Designing a nanobody against a bacterial deazaflavin-dependent oxidoreductase

The target, a bacterial deazaflavin-dependent oxidoreductase of the nitroreductase family, has this sequence: MRMTNQTIHQHTGDDFCYLTTTGRVTGRPHEIEIWFALHENMLYMLSGGREKSDWVKNLQKNPQVRVRFGGETLQGHARIVTDEGEDALARRIVVAKYQPRGTDDLTEWGRTSLAVAVDMAG

The binder, a nanobody of 116 residues, starts as: EVQLVESGGGLVQAGGSLRLSCAASGSISSIFAMGWYRQAPGKQRVVVASIFDDGGTTYSNSVKGRFTISRDNAKNTVYLQMNSLKPEDTAVYYCWLLLNSLDAYWGQGTQVTVSS

Predicted starting complex, target first:
């Protein structure tokens, strides 16, 4: 049994989701609070630290992740975005969601970050 | 360089309507998103509504059902139809846009005042 697209889409407006990766050294769960944008059943995130960020290193070792929205947790498959069109979309939808919510200029962060996708489809 | 010019603000009684417009001019490449945010006295700026290049829209919960965002792509103009206005809607309303390049632009703002 899989929670439906309705469950995920209830949360498109949330400021944060909580991504759990498996520690690449310890094997223990590591949960972070992170910005996200939803497009269809794909969750997009940007890493300012790119491949140096622990959560990115973790998901490269084990791409099975969990994503928590409010009180609900879903399984997902994480990957670094390599397709040029998907990469551009990921950057645009994340920046479009968060740029108007704050005062910081996200242009450089949006251009230079690493895009990560989490496939939430069952 | 892109310039955003808002219009349509003013004073209106509770229950009334206003239509805001925001025209983009200058060196405009492809627009990914346009929208509105507002700032009430003593409060943080908050998103009101956004419209995307595919026609998709989003609304804050406080304005859903009362406000409608639309755009005229030929004029690079975004509109905000504000119906059933409440005193809580009193704020400076700012237009913003995001180009496909991720360059972002903001307008100077237009005052909306809703009296009881």
């Amino acid at each position: 049994m899989r929670m439906t697209n309705q469950t995920i889409h209830q949360h498109t407006g949330d400021d944060f989701c909580y991504l759990t990766t498996t520690g690449r050294v310890t094997g223990r769960p590591h949960e972070i609070e992170i910005w996200f944008a939803l497009h269809e059943n794909m969750l997009y995130m940007l890493s300012g630290g790119r491949e140096k960020s622990d959560w990115v290193k973790n998901l490269q070792k084990n791409p099975q992740v969990r994503v928590r929205f409010g009180g609900e947790t879903l399984q997902g498959h994480a990957r670094i975005v390599t397709d040029e069109g998907e990469d551009a979309l990921a950057r645009r939808i994340v920046v479009a969601k968060y740029q108007p919510r704050g005062t910081d200029d996200l242009t450089e962060w949006g251009r230079t970050s690493l895009a990560v996708a989490v496939d939430m489809a069952g | 360089e892109v310039q955003l010019v808002e219009s349509g603000g003013g004073l209106v009684q509770a229950g009334g309507s206003l239509r805001l417009s925001c025209a983009a001019s200058g060196s405009i490449s492809s627009i990914f998103a346009m929208g509105w945010y507002r700032q009430a006295p003593g409060k943080q700026r908050v998103v009101v509504a956004s419209i995307f290049d595919d026609g998709g829209t989003t609304y804050s919960n406080s304005v859903k059902g009362r406000f409608t965002i639309s755009r005229d792509n030929a004029k690079n103009t975004v509109y905000l139809q504000m119906n059933s206005l409440k005193p809580e809607d009193t704020a400076v309303y700012y237009c913003w846009l995001l180009l496909n390049s991720l360059d972002a632009y903001w307008g100077q703002g237009t005052q909306v005042t809703v009296s009881s």

The site is a largely helical surface of the target. The binder's CDR1 residue Phe32 lies against target Arg92, Ile93 and Ala96. Its CDR3 loop runs along the same helix and reaches target Arg111, with which binder Asp103 forms a salt bridge, while its framework meets target Gln99, Pro100 and Arg101. Residues are numbered sequentially along each chain, not by an antibody scheme.

All structures and effects on binding described here are computed, not measured. Each variant makes one mutation in the running best binder, initially the starting design.

1. In comparison to the running best, the binder carrying Asn100Ile shows a large predicted loss of affinity. Binder Asn100, in CDR3, rests against target Arg92 and hydrogen-bonds to it through the backbone. Isoleucine keeps both interactions, so the contacts do not explain the loss.

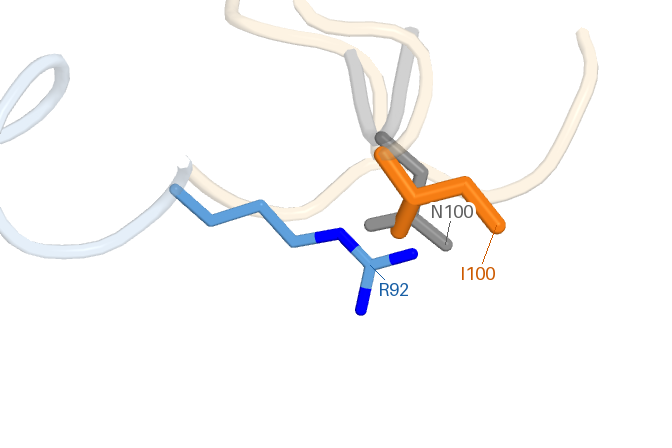
Asn100Ile beside target Arg92, with the old side chain in gray, the new one in orange and the target's residues in blue. Each close-up shows one of several predicted models, with close polar atoms joined by dashes; the text counts only contacts that most of the models share.

2. From what the model says, Asn100Val likely diminishes binding greatly. The variant cannot be placed reliably on the target, so the fate of the contact with target Arg92 is unknown. Valine and isoleucine both branch at the beta carbon, which restricts the backbone and may not suit this loop.

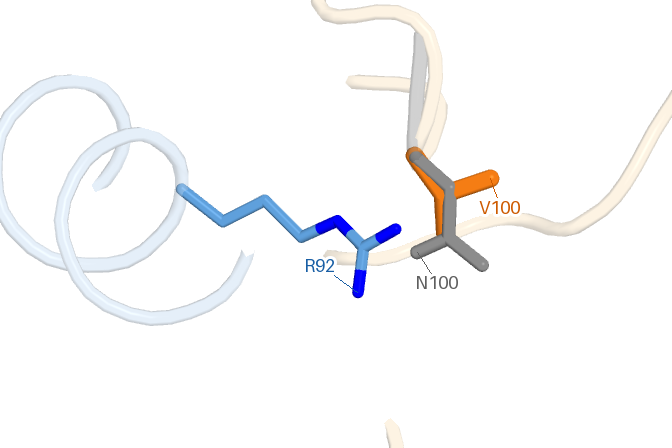
Asn100Val near target Arg92.

3. Variant Asn100Ala behaves as a compromised binder in the prediction. The backbone hydrogen bond to target Arg92 survives, but the short side chain no longer rests against the arginine. The penalty is milder than for the branched residues, perhaps because alanine gives up a contact without straining the loop.

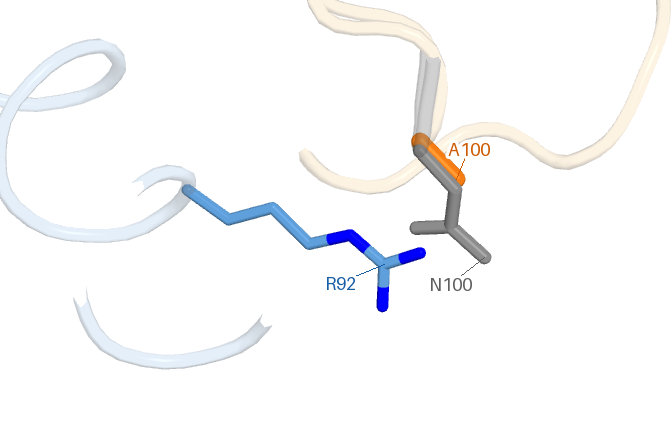
Asn100Ala near target Arg92.

4. Leu102Tyr is predicted to be strongly unfavorable for binding. Binder Leu102, in CDR3, nestles among target Arg91, Arg92, Val95, Gly110 and Arg111, and its backbone hydrogen-bonds to target Thr107. Tyrosine yields no dependable binding geometry. Valine and the aliphatic stems of arginines can form a nonpolar pocket, which may have no place for a hydroxyl.

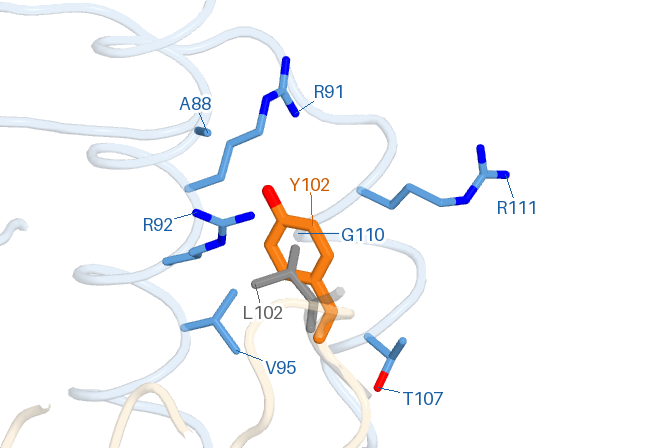
Leu102Tyr among target Arg91, Arg92, Val95, Thr107, Gly110 and Arg111.

5. On a first computed look, Leu102Ile seems to hurt binding badly. The model again fails to settle on a complex. Isoleucine matches leucine in size and is similarly hydrophobic, so its branch next to the backbone is the likely obstacle to fitting the pocket.

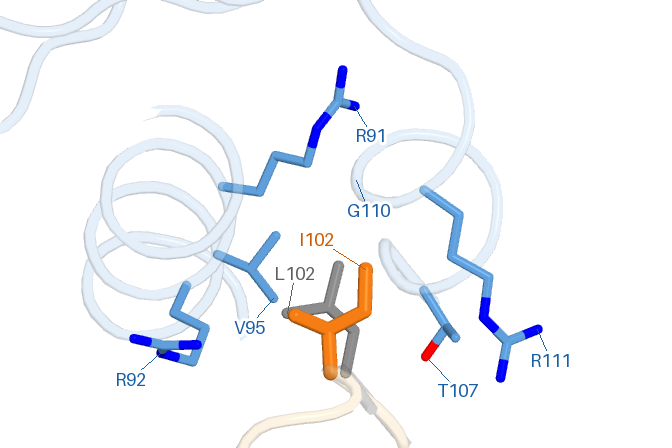
Leu102Ile among target Arg91, Arg92, Val95, Thr107, Gly110 and Arg111.

6. Relative to the running best, the binder carrying Phe32Tyr shows a steep drop in predicted affinity. The original CDR1 ring covers target Arg92, Ile93 and Ala96, whereas the variant's placement is uncertain. The only addition is a hydroxyl, which plausibly finds neither room nor a partner on this largely nonpolar patch.

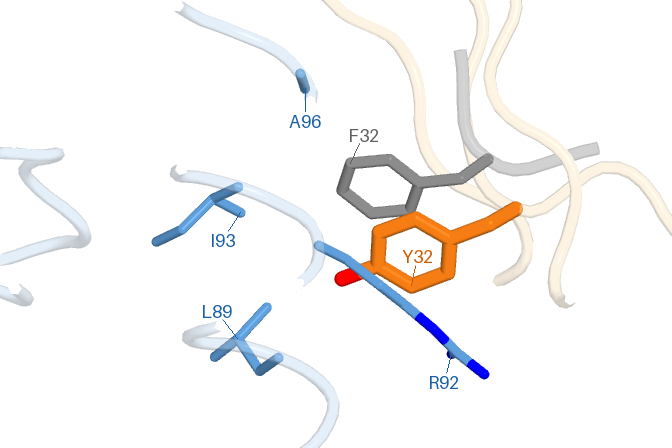
Phe32Tyr beside target Leu89, Arg92, Ile93 and Ala96.

7. According to the model, Asn100Gly likely weakens binding severely. Like alanine, glycine keeps the backbone hydrogen bond to target Arg92 and loses the side-chain contact. Its larger penalty may reflect added flexibility in CDR3. Asparagine stays.

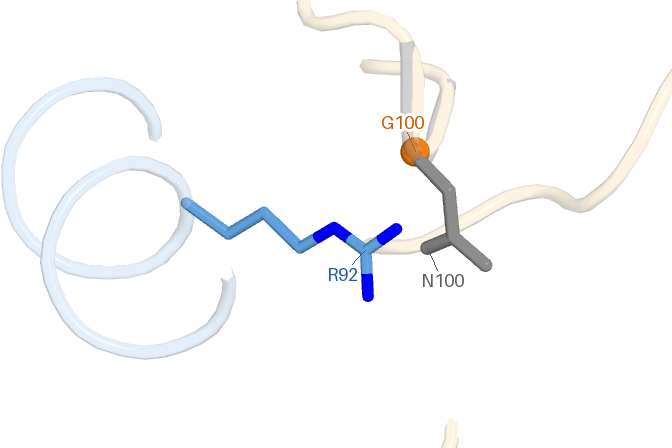
Asn100Gly near target Arg92.

8. Variant Ala104Asn behaves as an improved binder in the prediction. At this CDR3 position both residues touch target Gln99, and elsewhere binder Phe32 now also reaches target Leu89. A larger side chain may seat the loop better against the glutamine, although no new hydrogen bond appears. The variant becomes the running best.

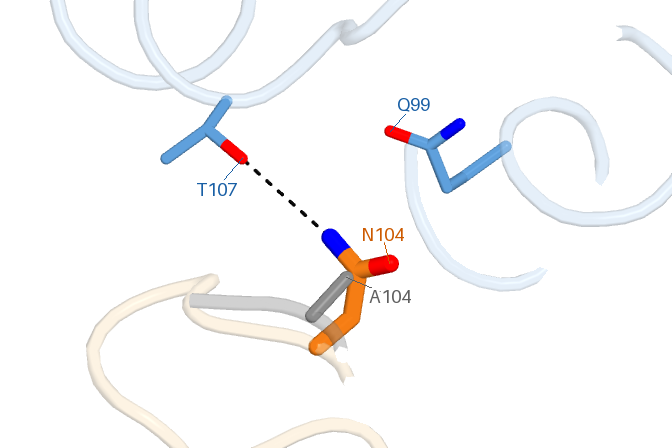
Ala104Asn near target Gln99 and Thr107.

9. Leu102Tyr, now in the Asn104 background, is predicted to be highly unfavorable for binding. Leucine still occupies the pocket around target Val95, and tyrosine again leaves the complex poorly defined. The nearby change at binder position 104 does not rescue it.

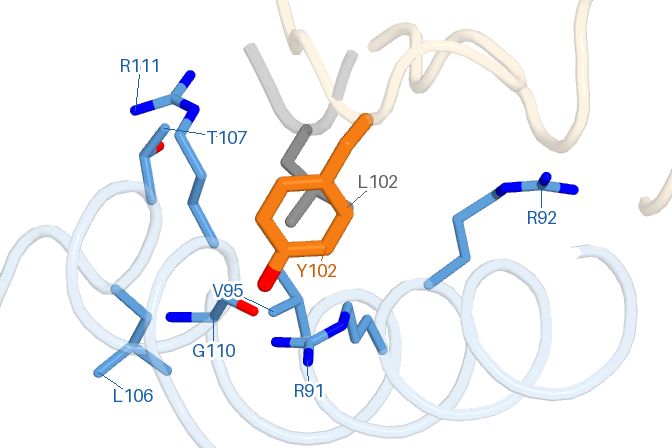
Leu102Tyr in the Asn104 background, among target Arg91, Arg92, Val95, Leu106, Thr107, Gly110 and Arg111.

10. At first computed glance, Asp54Phe seems to help binding. Binder Asp54, in CDR2, has no lasting contact with the target, but phenylalanine reaches target His39, on a strand, and Leu89 and Ile93, on the helix. Covering this mostly nonpolar surface probably outweighs the lost contact between binder Leu102 and target Arg91. Phe54 joins Asn104 in the running best.

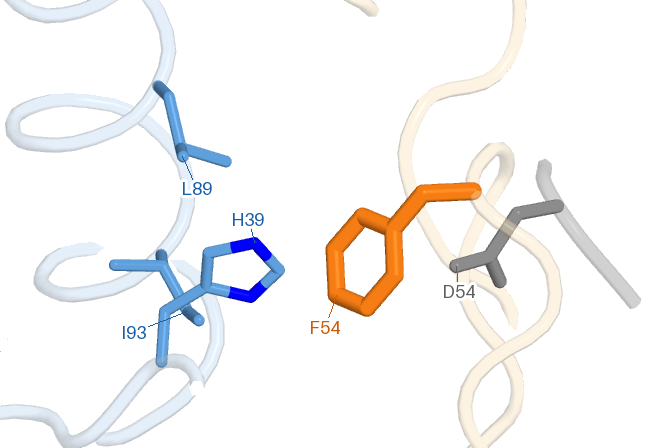
Asp54Phe beside target His39, Leu89 and Ile93.

11. Compared with the running best, the binder carrying Phe32Val shows a large loss of predicted affinity. Valine touches only target Arg92, giving up Leu89, Ile93 and Ala96. Binder Phe52 picks up target Ala96, but binder Asn100 loses both its hydrogen bond and its packing with target Arg92. The ring at position 32 may therefore also help to position CDR3.

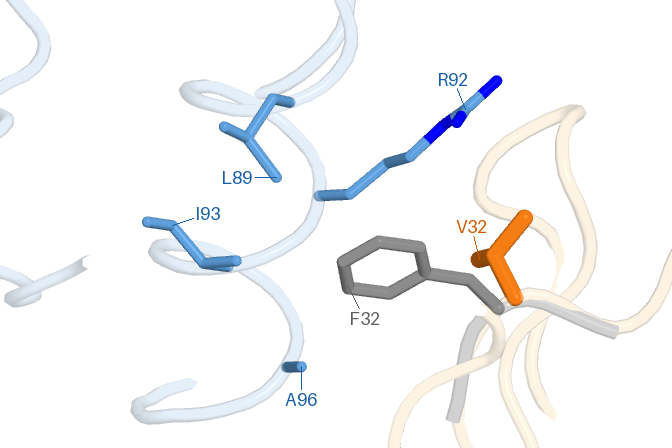
Phe32Val beside target Leu89, Arg92, Ile93 and Ala96.

12. The model suggests that Phe54Glu likely diminishes binding. Glutamate, like the original aspartate, makes no persistent contact, so the interactions with target His39, Leu89 and Ile93 vanish. Binder Leu102 regains target Arg91, but this does not compensate. The patch apparently prefers a hydrophobic ring to a carboxylate.

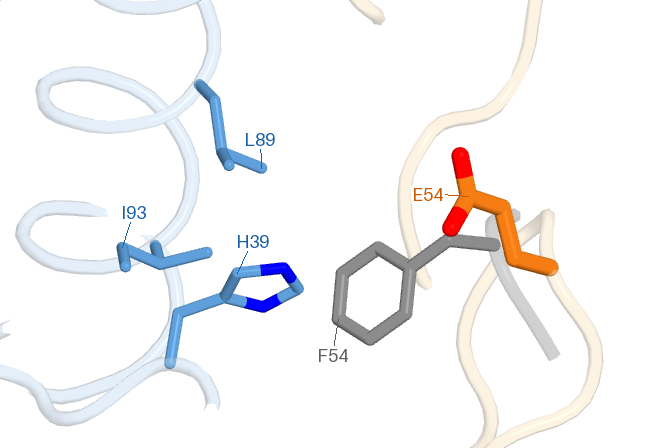
Phe54Glu beside target His39, Leu89 and Ile93.

13. Variant Asn104Tyr behaves as a better binder in the model. Tyrosine keeps the contact with target Gln99 and extends to target Pro100, whose ring is a natural partner for an aromatic side chain. Binder framework residue Arg45 also comes against target Arg101 and Gly102, hydrogen-bonding to the glycine's backbone. These gains appear to outweigh the contacts lost by binder Tyr37 with target Pro100, binder Phe54 with target Leu89, and binder Trp96 with target Ala96. The running best now carries Phe54 and Tyr104.

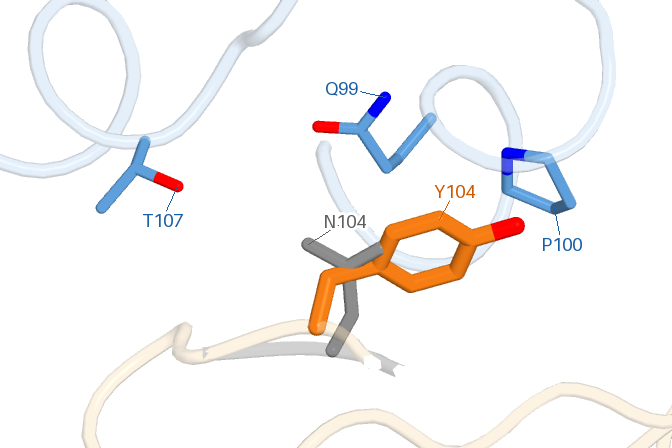
Asn104Tyr near target Gln99, Pro100 and Thr107.

14. Leu102Trp is computed to be unfavorable for binding. Tryptophan keeps leucine's partners and adds target Thr107, while binder Phe52 and Phe54 gain target Ile93 and Leu89, respectively. However, hydrogen bonds are lost between binder Ser101 and target Arg111 and between binder Arg45 and target Pro100, and binder Asn100 no longer rests against target Arg92. The bulky indole seems to fit only by displacing its neighbors.

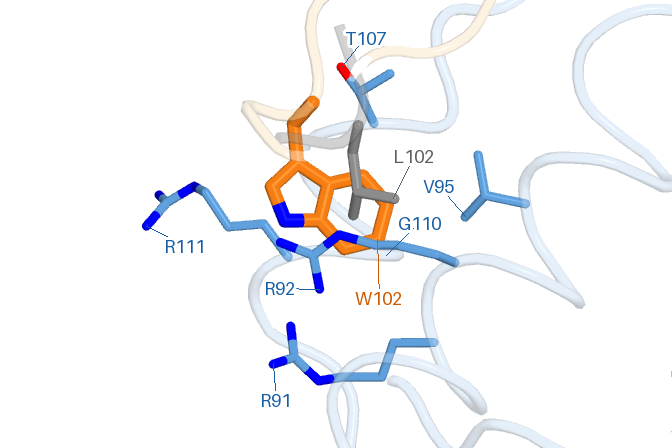
Leu102Trp among target Arg91, Arg92, Val95, Thr107, Gly110 and Arg111.

15. On a brief computed look, Leu98Thr seems neutral for binding. Binder Leu98, in CDR3, touches target Val95 and Ala96, and the smaller, more polar threonine keeps only Ala96. The contact with Val95 from this position apparently contributes little. The running best retains leucine.

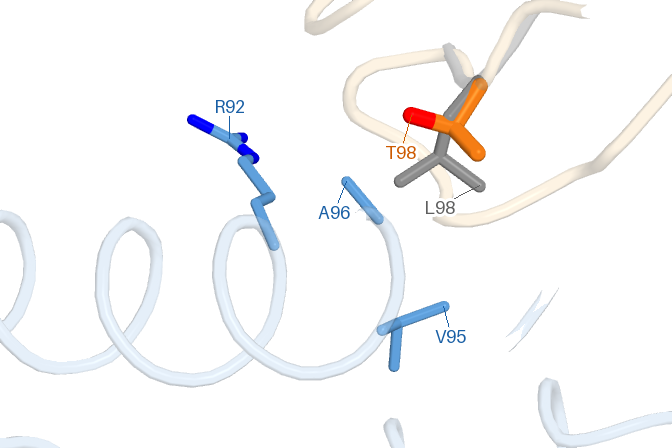
Leu98Thr near target Arg92, Val95 and Ala96.

16. Against the running best, the binder carrying Phe32Ser shows a loss of predicted affinity. Serine touches and hydrogen-bonds to target Arg92 but abandons target Leu89, Ile93 and Ala96. Binder Phe52 takes up the last two, and binder Asp53 forms a salt bridge with target Arg92, while binder Asn100 loses its hydrogen bond to that residue. The new contacts may explain why the penalty is smaller than for valine, but they do not replace the ring.

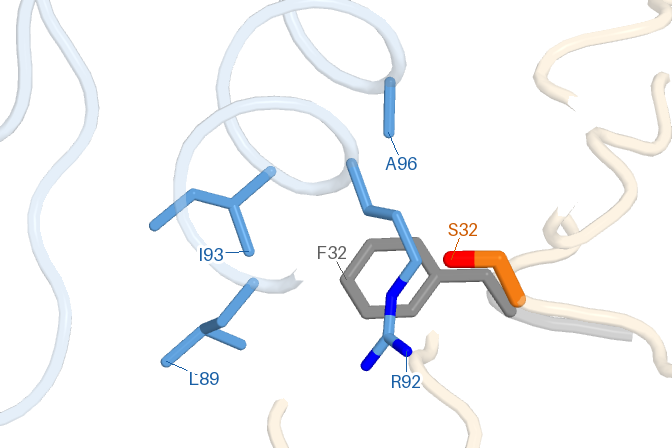
Phe32Ser beside target Leu89, Arg92, Ile93 and Ala96.

17. From what the model says, Phe32Met likely reduces binding. Methionine holds target Arg92 and Ile93 but misses Leu89 and Ala96. Binder Phe54 recovers target Leu89, and binder Leu102 loses target Arg91. A flexible hydrophobic chain seems to cover this helix face less well than a flat ring.

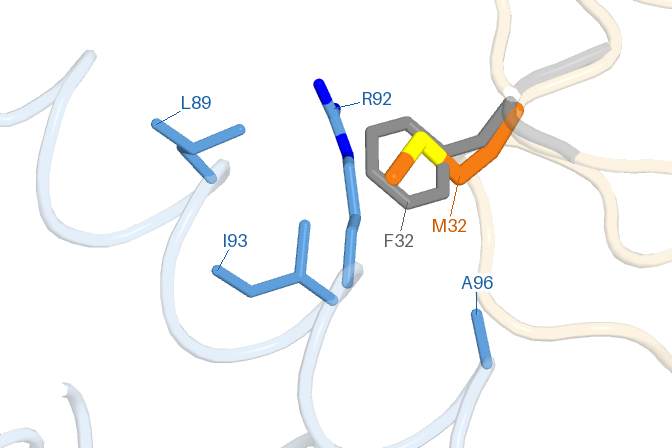
Phe32Met beside target Leu89, Arg92, Ile93 and Ala96.

18. Variant Leu102Phe behaves as a binder predicted to be about equivalent to the running best. Phenylalanine keeps leucine's partners and adds both packing and a backbone hydrogen bond with target Thr107. Binder Phe52 and Phe54 gain target Ile93 and Leu89, yet the extra contacts bring no clear advantage. Since a ring is tolerated, tyrosine's hydroxyl is the likelier cause of its penalty, although it was tested in earlier backgrounds. Leucine is retained.

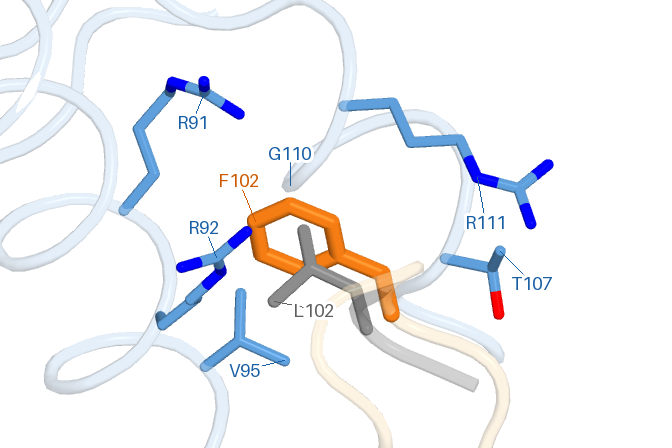
Leu102Phe among target Arg91, Arg92, Val95, Thr107, Gly110 and Arg111.

The best design overall is variant 13, which differs from the start by Asp54Phe and Ala104Tyr, the latter reached by way of asparagine. Its interface is modelled with confidence, and it is predicted to bind far better than the starting design.

Its sequence is: EVQLVESGGGLVQAGGSLRLSCAASGSISSIFAMGWYRQAPGKQRVVVASIFDFGGTTYSNSVKGRFTISRDNAKNTVYLQMNSLKPEDTAVYYCWLLLNSLDYYWGQGTQVTVSS

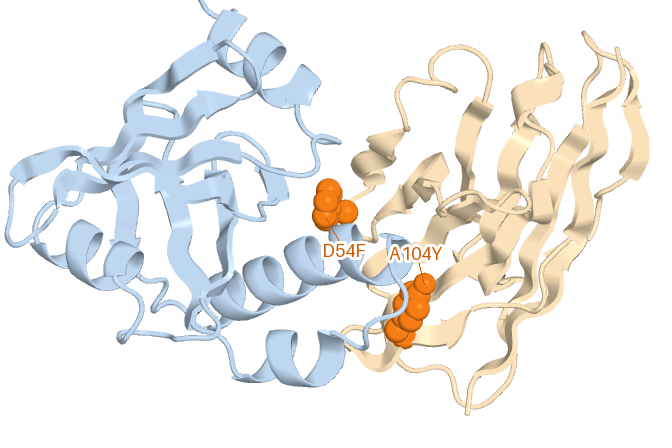
The whole final complex, with the target in pale blue, the binder in pale orange and the side chains that differ from the start as orange spheres.

The predictions favor a binder that covers the target's helix face from Leu89 to Ala96 with hydrophobic side chains. Binder position 32 does best with phenylalanine, and position 102 with leucine or phenylalanine in the pocket around target Val95. Asparagine is preferred at binder position 100, against target Arg92. At the edges, the predictions reward aromatic residues: binder Phe54 against target His39 and Ile93, and binder Tyr104 against target Gln99 and Pro100. Binder position 98 accepts leucine or threonine. The modelled interface also includes binder Ser101 and Asp103 at target Arg111, and binder Arg45, Val47 and Trp96 around target Pro100, though none of these was mutated.

In the binder, the predictions disfavor tyrosine at 32 or 102, smaller or more flexible residues at 32, beta-branched residues, alanine or glycine at 100, isoleucine or tryptophan at 102, and acidic residues at 54. At positions 32 and 102 especially, the target appears to select for shape, and hydrophobicity alone is not enough.